Designing a minibinder against an Eikenella DUF4145 domain-containing protein

The target was a DUF4145 domain-containing protein from Eikenella: MTASPFNFEMFIEHLPVTSIERMELVKSALSTLDVIGSVLRTHLAAEQIIEAWIYAACNRANFFANTSTIFAAKRKIAVNLGLPNAVSELFHNVARIRNRFAHNQSVTEIDAELVAKIKEQLFSLMPEWRHDPDIGITFFRKDGSTEFEARLNDPNQPPHVMLAMIVSFVALFLANKTKEKHLSIKPCSYPC

The starting binder was: MKEEQIEAIRRFIEENFDEIERYGVFSLNQLLFALILYVPGPLPSPREVEEAARRIVEEVRRRR

This is the structural model for those sequences.
Amino acid sequence: MTASPFNFEMFIEHLPVTSIERMELVKSALSTLDVIGSVLRTHLAAEQIIEAWIYAACNRANFFANTSTIFAAKRKIAVNLGLPNAVSELFHNVARIRNRFAHNQSVTEIDAELVAKIKEQLFSLMPEWRHDPDIGITFFRKDGSTEFEARLNDPNQPPHVMLAMIVSFVALFLANKTKEKHLSIKPCSYPC
Amino acid sequence: MKEEQIEAIRRFIEENFDEIERYGVFSLNQLLFALILYVPGPLPSPREVEEAARRIVEEVRRRR
């Protein structure tokens, strides 16, 4: 059986964090005071990451055209196409957070213990980040000044900000994990 | 930071200048993805990228 090469450029193009227009989903999840809205946007970003993986693995950006496919099925498809199972498990826990709001009208708070578990799952993927005070998200205004920033290791982060930040970092982890294959065909014979 | 890394950040800001003006914002993560896409080797520290981004934005805006 012959598989298509992973289309790294297609993966990057479809991530929810790579263009200014696509970043709006993640930016709103980080900056909103609406905790439920933040969780819903974060889950949508996780789904877009899964879709980008599937598009790139199948070399087909319209893979889900004319279909209705639930998130759990997309995660399983992505794993069969090489997505690390640890990432699928992390995103499953994101879905569990979203689902608690859907199943119980009295739930008004994010499950902080589940967010802490999700954070530990991220650190298992990227252990060097566990103690780095500089890892985080920064939005720059057009003049270069800071509009918003959040740090992964700030103990005072609201749980919904932490969740959105972690999902963004999974995208970075996946891009970095696959870049060696992409760049291995690049000539390196005349380094500067 | 390597010259290649500085140029990748500059290229992102220049190529997306109209979108940055329109939306009023861009992000550290977008710069990191530009570096991943176009520059081999390990990523620079977030602080280095932030400092370069602020300098480069100022330079690009001055030329416009």

Every structure and outcome here came from computation, and none was measured in an experiment.

1. If I had to sum up the binder swap R47->N in a phrase, it would be far worse predicted binding than the starting design, our first incumbent. On the binder's third helix, R47 had formed a salt bridge with target D134. Asparagine still touched D134 but had no charge to offer it, which probably explained the loss.

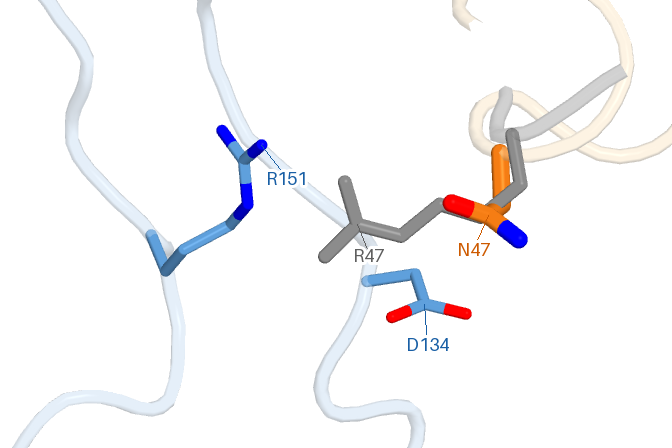
R47->N beside target D134 and R151, with the old side chain gray, the new one orange and target residues blue. Each close-up shows one of several predicted models, with close polar atoms joined by dashes; the description keeps to bonds found in a majority of the models.

2. F33->L came out favorable in the prediction, and this variant became the incumbent. On the second helix, phenylalanine had lain against target L15, V17, T18, A171, L172 and A175. Leucine kept T18 and L172 and reached I12, while binder S27 and N29 gained contact with target M23. Perhaps the smaller side chain let the helix settle more comfortably into this largely hydrophobic patch.

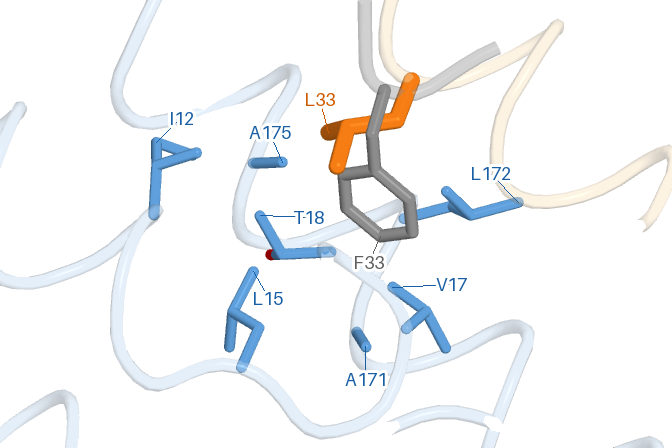
F33->L among target I12, L15, V17, T18, A171, L172 and A175.

3. Set against the new incumbent, S27->D was computed to be far worse. In the loop before the binder's second helix, both serine and aspartate touched target M23 and F139, though some contacts elsewhere slipped. I would infer that a charge was costly beside those nonpolar side chains.

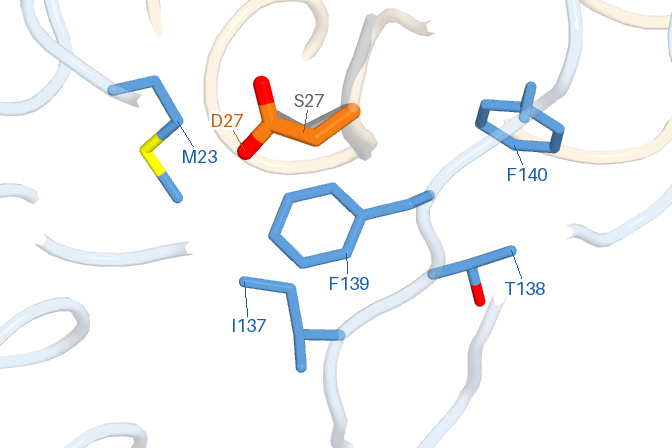
S27->D near target M23, I137, T138, F139 and F140.

4. I20->T + F26->E + P46->Y made the binder a far poorer predicted partner. Binder I20, on the first helix, had touched target I20 and K142. Loop residue F26 had met target I20 and F140, and P46, on the third helix, had met D134 and I135. The variant could not be placed reliably on the target. Lost hydrophobic packing was a plausible cause, but no single swap could be blamed.

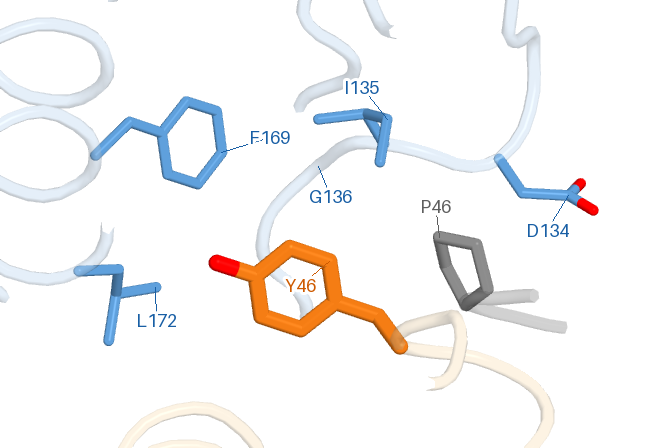
P46->Y with target D134, I135, G136, F169 and L172.

5. With Q30->L, predicted binding weakened sharply. This second-helix glutamine had hydrogen-bonded to the backbone of target S19 and rested against target I20. Leucine touched more of the target, including T18 and M23, but could not make that bond. Extra packing apparently did not repay the loss of a well-placed polar group.

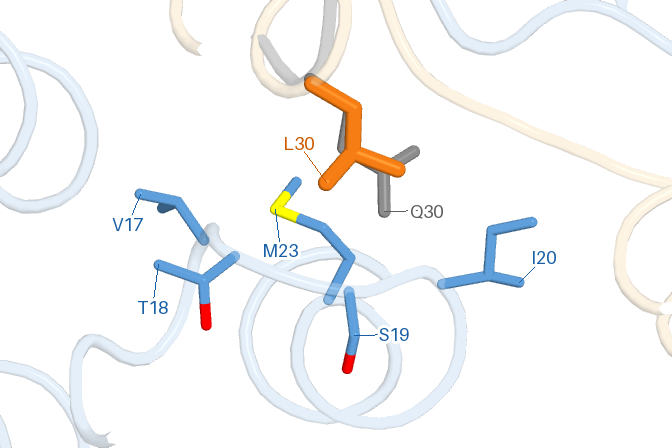
Q30->L beside target V17, T18, S19, I20 and M23.

6. My summary of E19->H + Y23->R + S27->Q would be much worse, as modelled. On the first helix, binder E19 had only grazed target I20, while Y23 had covered target I20, E21 and E24. Binder S27 had sat against M23 and F139. No trustworthy arrangement of the complex emerged, so the contacts could not say which swap mattered.

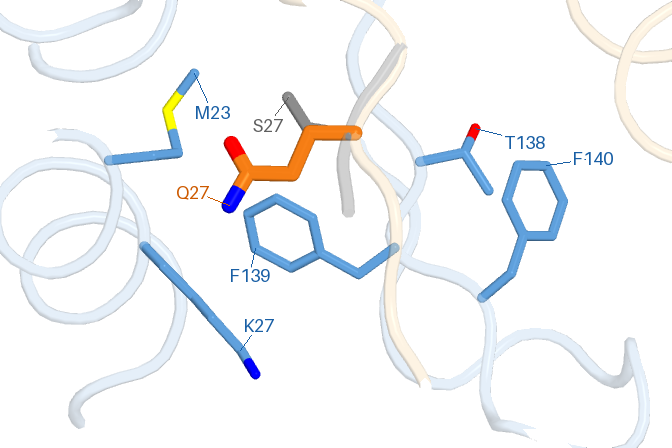
S27->Q with target M23, K27, T138, F139 and F140.

7. I36->N was strongly unfavorable in the calculation. From the second helix, isoleucine had spanned target L172, A175, N176 and K179. Asparagine kept N176 and had a backbone hydrogen bond to K179, but let go of L172 and A175. A polar amide seemed a poor cover for that nonpolar face of a target helix.

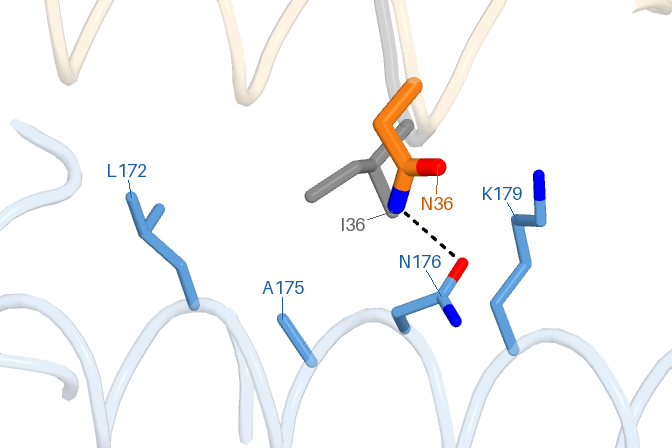
I36->N facing target L172, A175, N176 and K179.

8. Compared with the incumbent, I20->F + Q30->F + L33->M was predicted to be far worse. Binder F20 left target I20 and lay against R141 and K142, while M33 kept leucine's partners and added A175. Binder F30 touched T18, S19 and I20 but lacked the hydrogen bond to the S19 backbone. That echoed Q30->L, although the swaps could not be separated here.

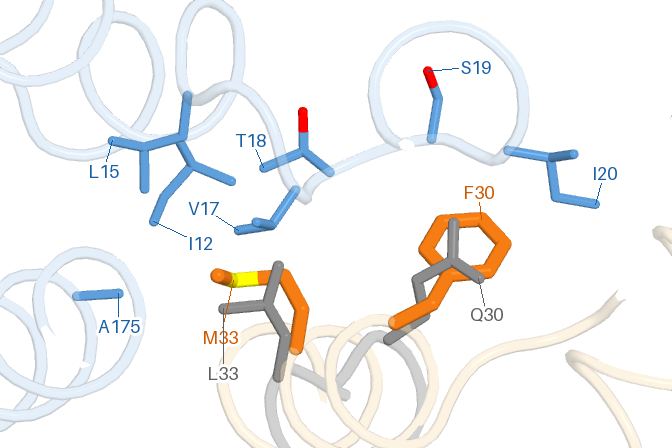
L33->M and Q30->F among target I12, L15, V17, T18, S19, I20 and A175.

9. F26->Y + P46->A + A53->L was expected to make the binder hold the target less well. Tyrosine kept the backbone hydrogen bond to target F140 but traded target I20 for K142. On the third helix, A46 lost I135 and scarcely reached D134, while L53 added G144 to alanine's contact with F140. The lost nonpolar contacts may have outweighed the gains.

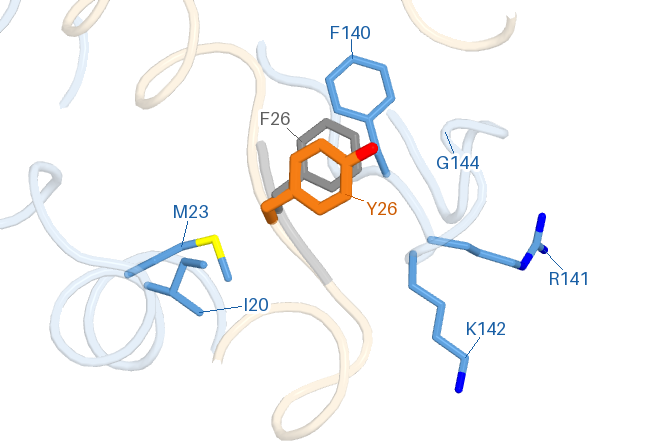
F26->Y with target I20, M23, F140, R141, K142 and G144.

10. With V57->A, predicted binding held about steady, and the incumbent stayed. This third-helix valine had rested on target D143 and G144, which alanine only brushed. Binder R54 also lost its hydrogen bond to T146, while other contacts formed. Packing against this polar target loop seemed to contribute little.

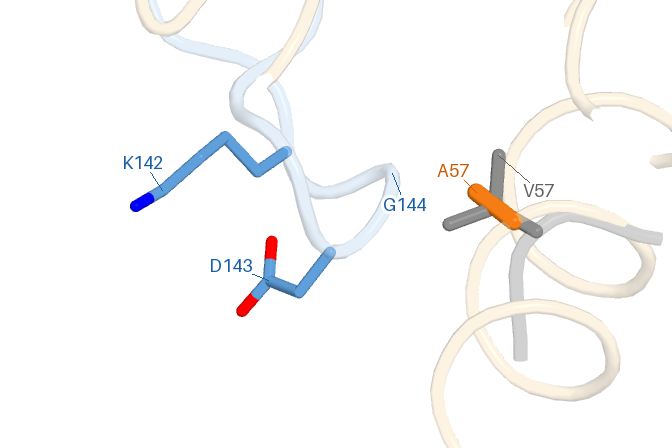
V57->A beside target K142, D143 and G144.

11. For I36->V, the one-word prediction was worse. Valine still met target A175, N176 and K179 but fell short of L172. The setback was milder than with asparagine, suggesting that this position needed both hydrophobic character and enough length to reach L172.

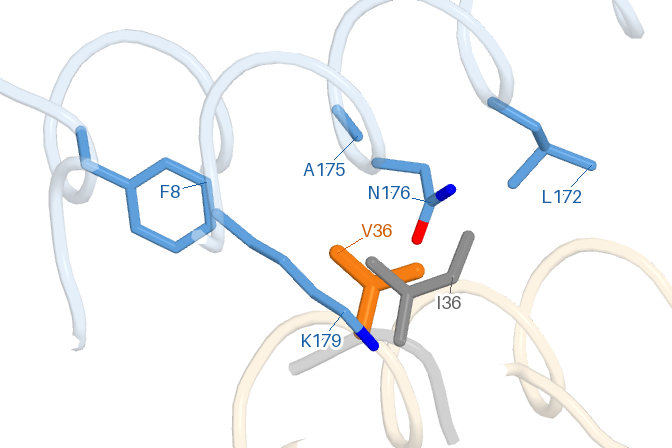
I36->V with target F8, L172, A175, N176 and K179.

12. L37->R + P46->F + R61->Y was modelled as favorable and became the incumbent. On the second helix, R37 gave up leucine's contact with target F8, kept I12 and formed salt bridges with E9 and E13. Binder F46 extended beyond D134 and I135 to W129, G136 and F169, giving its ring aromatic neighbors. Late in the third helix, Y61 still touched target K142, losing arginine's hydrogen bond to its backbone but removing a pairing of like charges. Each swap made chemical sense, but the credit belonged to the set.

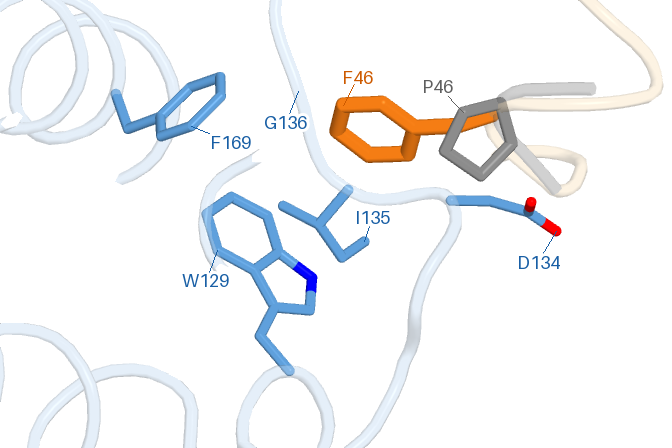
P46->F among target W129, D134, I135, G136 and F169.

13. Next to that incumbent, L35->Q was computed to be roughly equivalent and was not kept. Leucine and glutamine alike barely reached target K179 from the second helix, so the side chain probably mattered little to the interface.

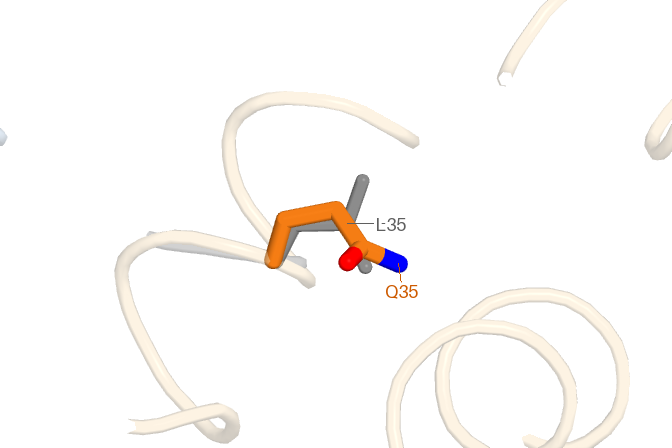
L35->Q, with no target residue close enough to be drawn.

14. E50->D left the binder's predicted grip about the same, and the incumbent stood. On the third helix, glutamate had made a hydrogen bond to target T138 and a salt bridge with R151, but had also sat near the negative E149. The shorter aspartate kept only its contact with F140. Lost attraction and relieved repulsion may have cancelled.

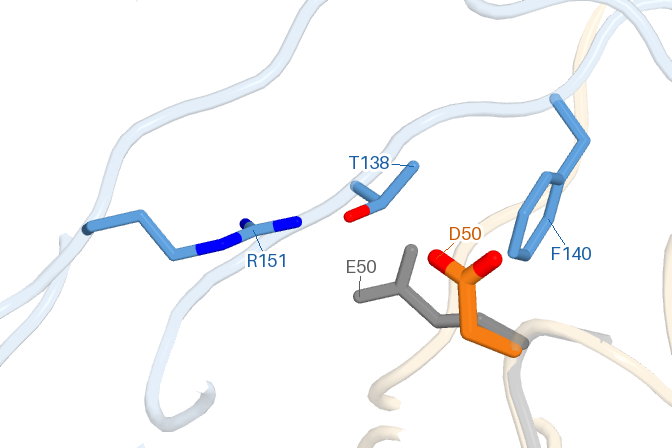
E50->D near target T138, F140 and R151.

15. With L28->F, modelled binding weakened. At the start of the second helix, both residues made a backbone hydrogen bond with target T138 and touched T138 and F140. Those contacts did not explain the result. The ring may have nudged the interface, since binder L33, F46 and E50 each lost some packing.

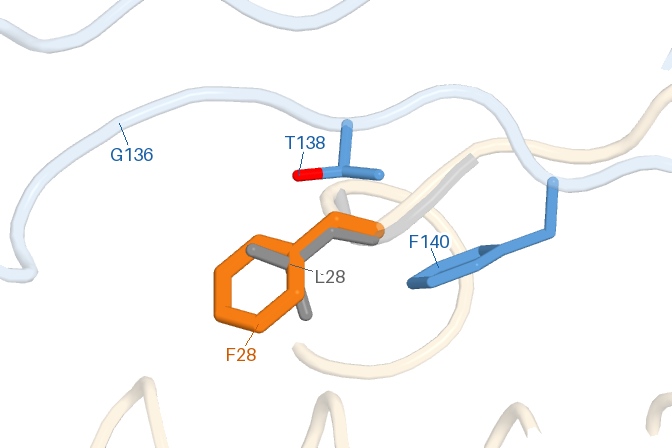
L28->F against target G136, T138 and F140.

16. In a word, F12->T + F26->Y + G41->D was predicted to be worse. On the first helix, T12 lost phenylalanine's contact with target I20. Binder Y26 lost I20 too, while keeping F140. Loop residue D41 made a backbone hydrogen bond to K179, which glycine had only grazed. Binder N16 and I20 also left target I20, so reduced packing there was a likely cause, despite new hydrogen bonds from binder E19.

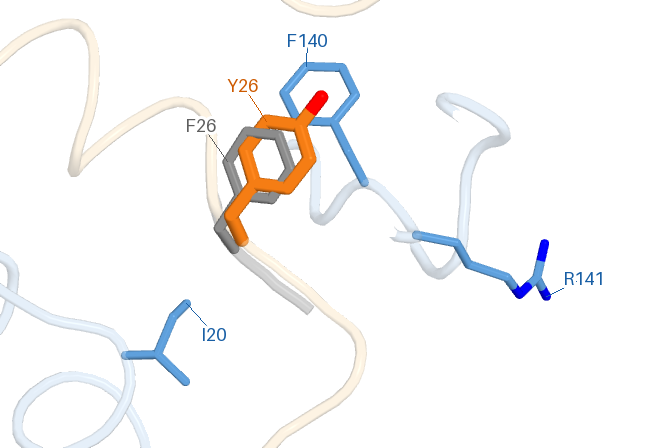
F26->Y beside target I20, F140 and R141.

17. E19->Y + S27->L + R37->V was computed to be highly unfavorable. Binder Y19 kept target I20 and gained a hydrogen bond to target E21, and L27 added I137 to serine's partners, M23 and F139. Binder V37 touched F8 and I12 but gave up the salt bridges with E9 and E13. Crowding at position 27 or the lost charge could have contributed.

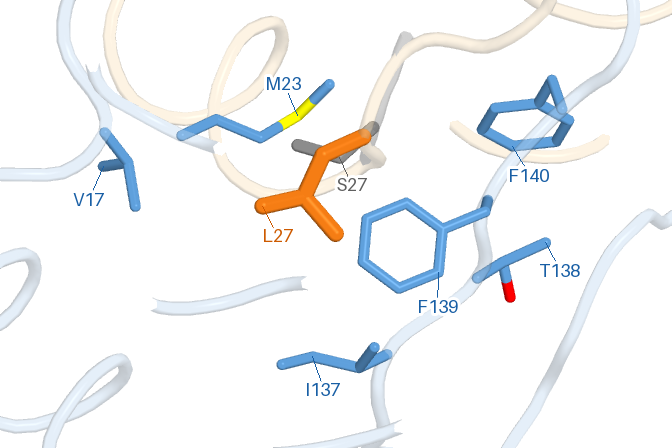
S27->L among target V17, M23, I137, T138, F139 and F140.

18. R37->M + G41->Y + E58->K was predicted to be about level with the incumbent and was not adopted. Methionine kept target I12 without the salt bridges, and Y41 hardly reached K179. On the third helix, K58 touched the acidic D143, which glutamate had only skimmed. Either the salt bridges at position 37 were dispensable or the other swaps made up for them.

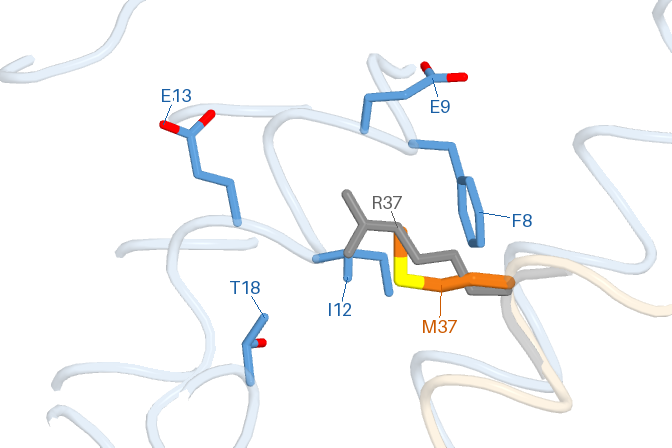
R37->M with target F8, E9, I12, E13 and T18.

The best design therefore carried F33->L + L37->R + P46->F + R61->Y. Its modelled interface was confident, and its predicted binding was far better than the starting design's.

Its sequence was: MKEEQIEAIRRFIEENFDEIERYGVFSLNQLLLALIRYVPGPLPSFREVEEAARRIVEEVYRRR

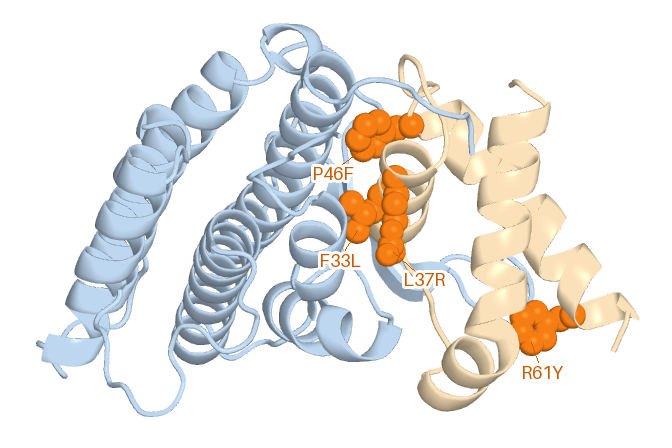
The whole final complex, with the target pale blue, the binder pale orange and the side chains that differ from the start as orange spheres.

So what did this target want? The predictions favored a hydrophobic face on the binder's second helix, with leucine at 33 against target I12 and L172, and isoleucine at 36 reaching L172 and A175. They favored glutamine at 30 to bond with the target's S19 backbone, and arginine at 47 to pair with D134. Binder F26 and L28 held target F140 and T138 through backbone hydrogen bonds and packing, and a small, uncharged serine seemed best between them.

Arginine at 37, phenylalanine at 46 and tyrosine at 61 were favored as a group, though the arginine appeared replaceable. Positions 35, 50 and 57 tolerated the swaps tried. The predictions argued against a negative charge at 27, a bulkier ring at 28, a nonpolar residue at 30, a shorter or polar one at 36, losing the charge at 47 and, less certainly, stripping packing from target I20.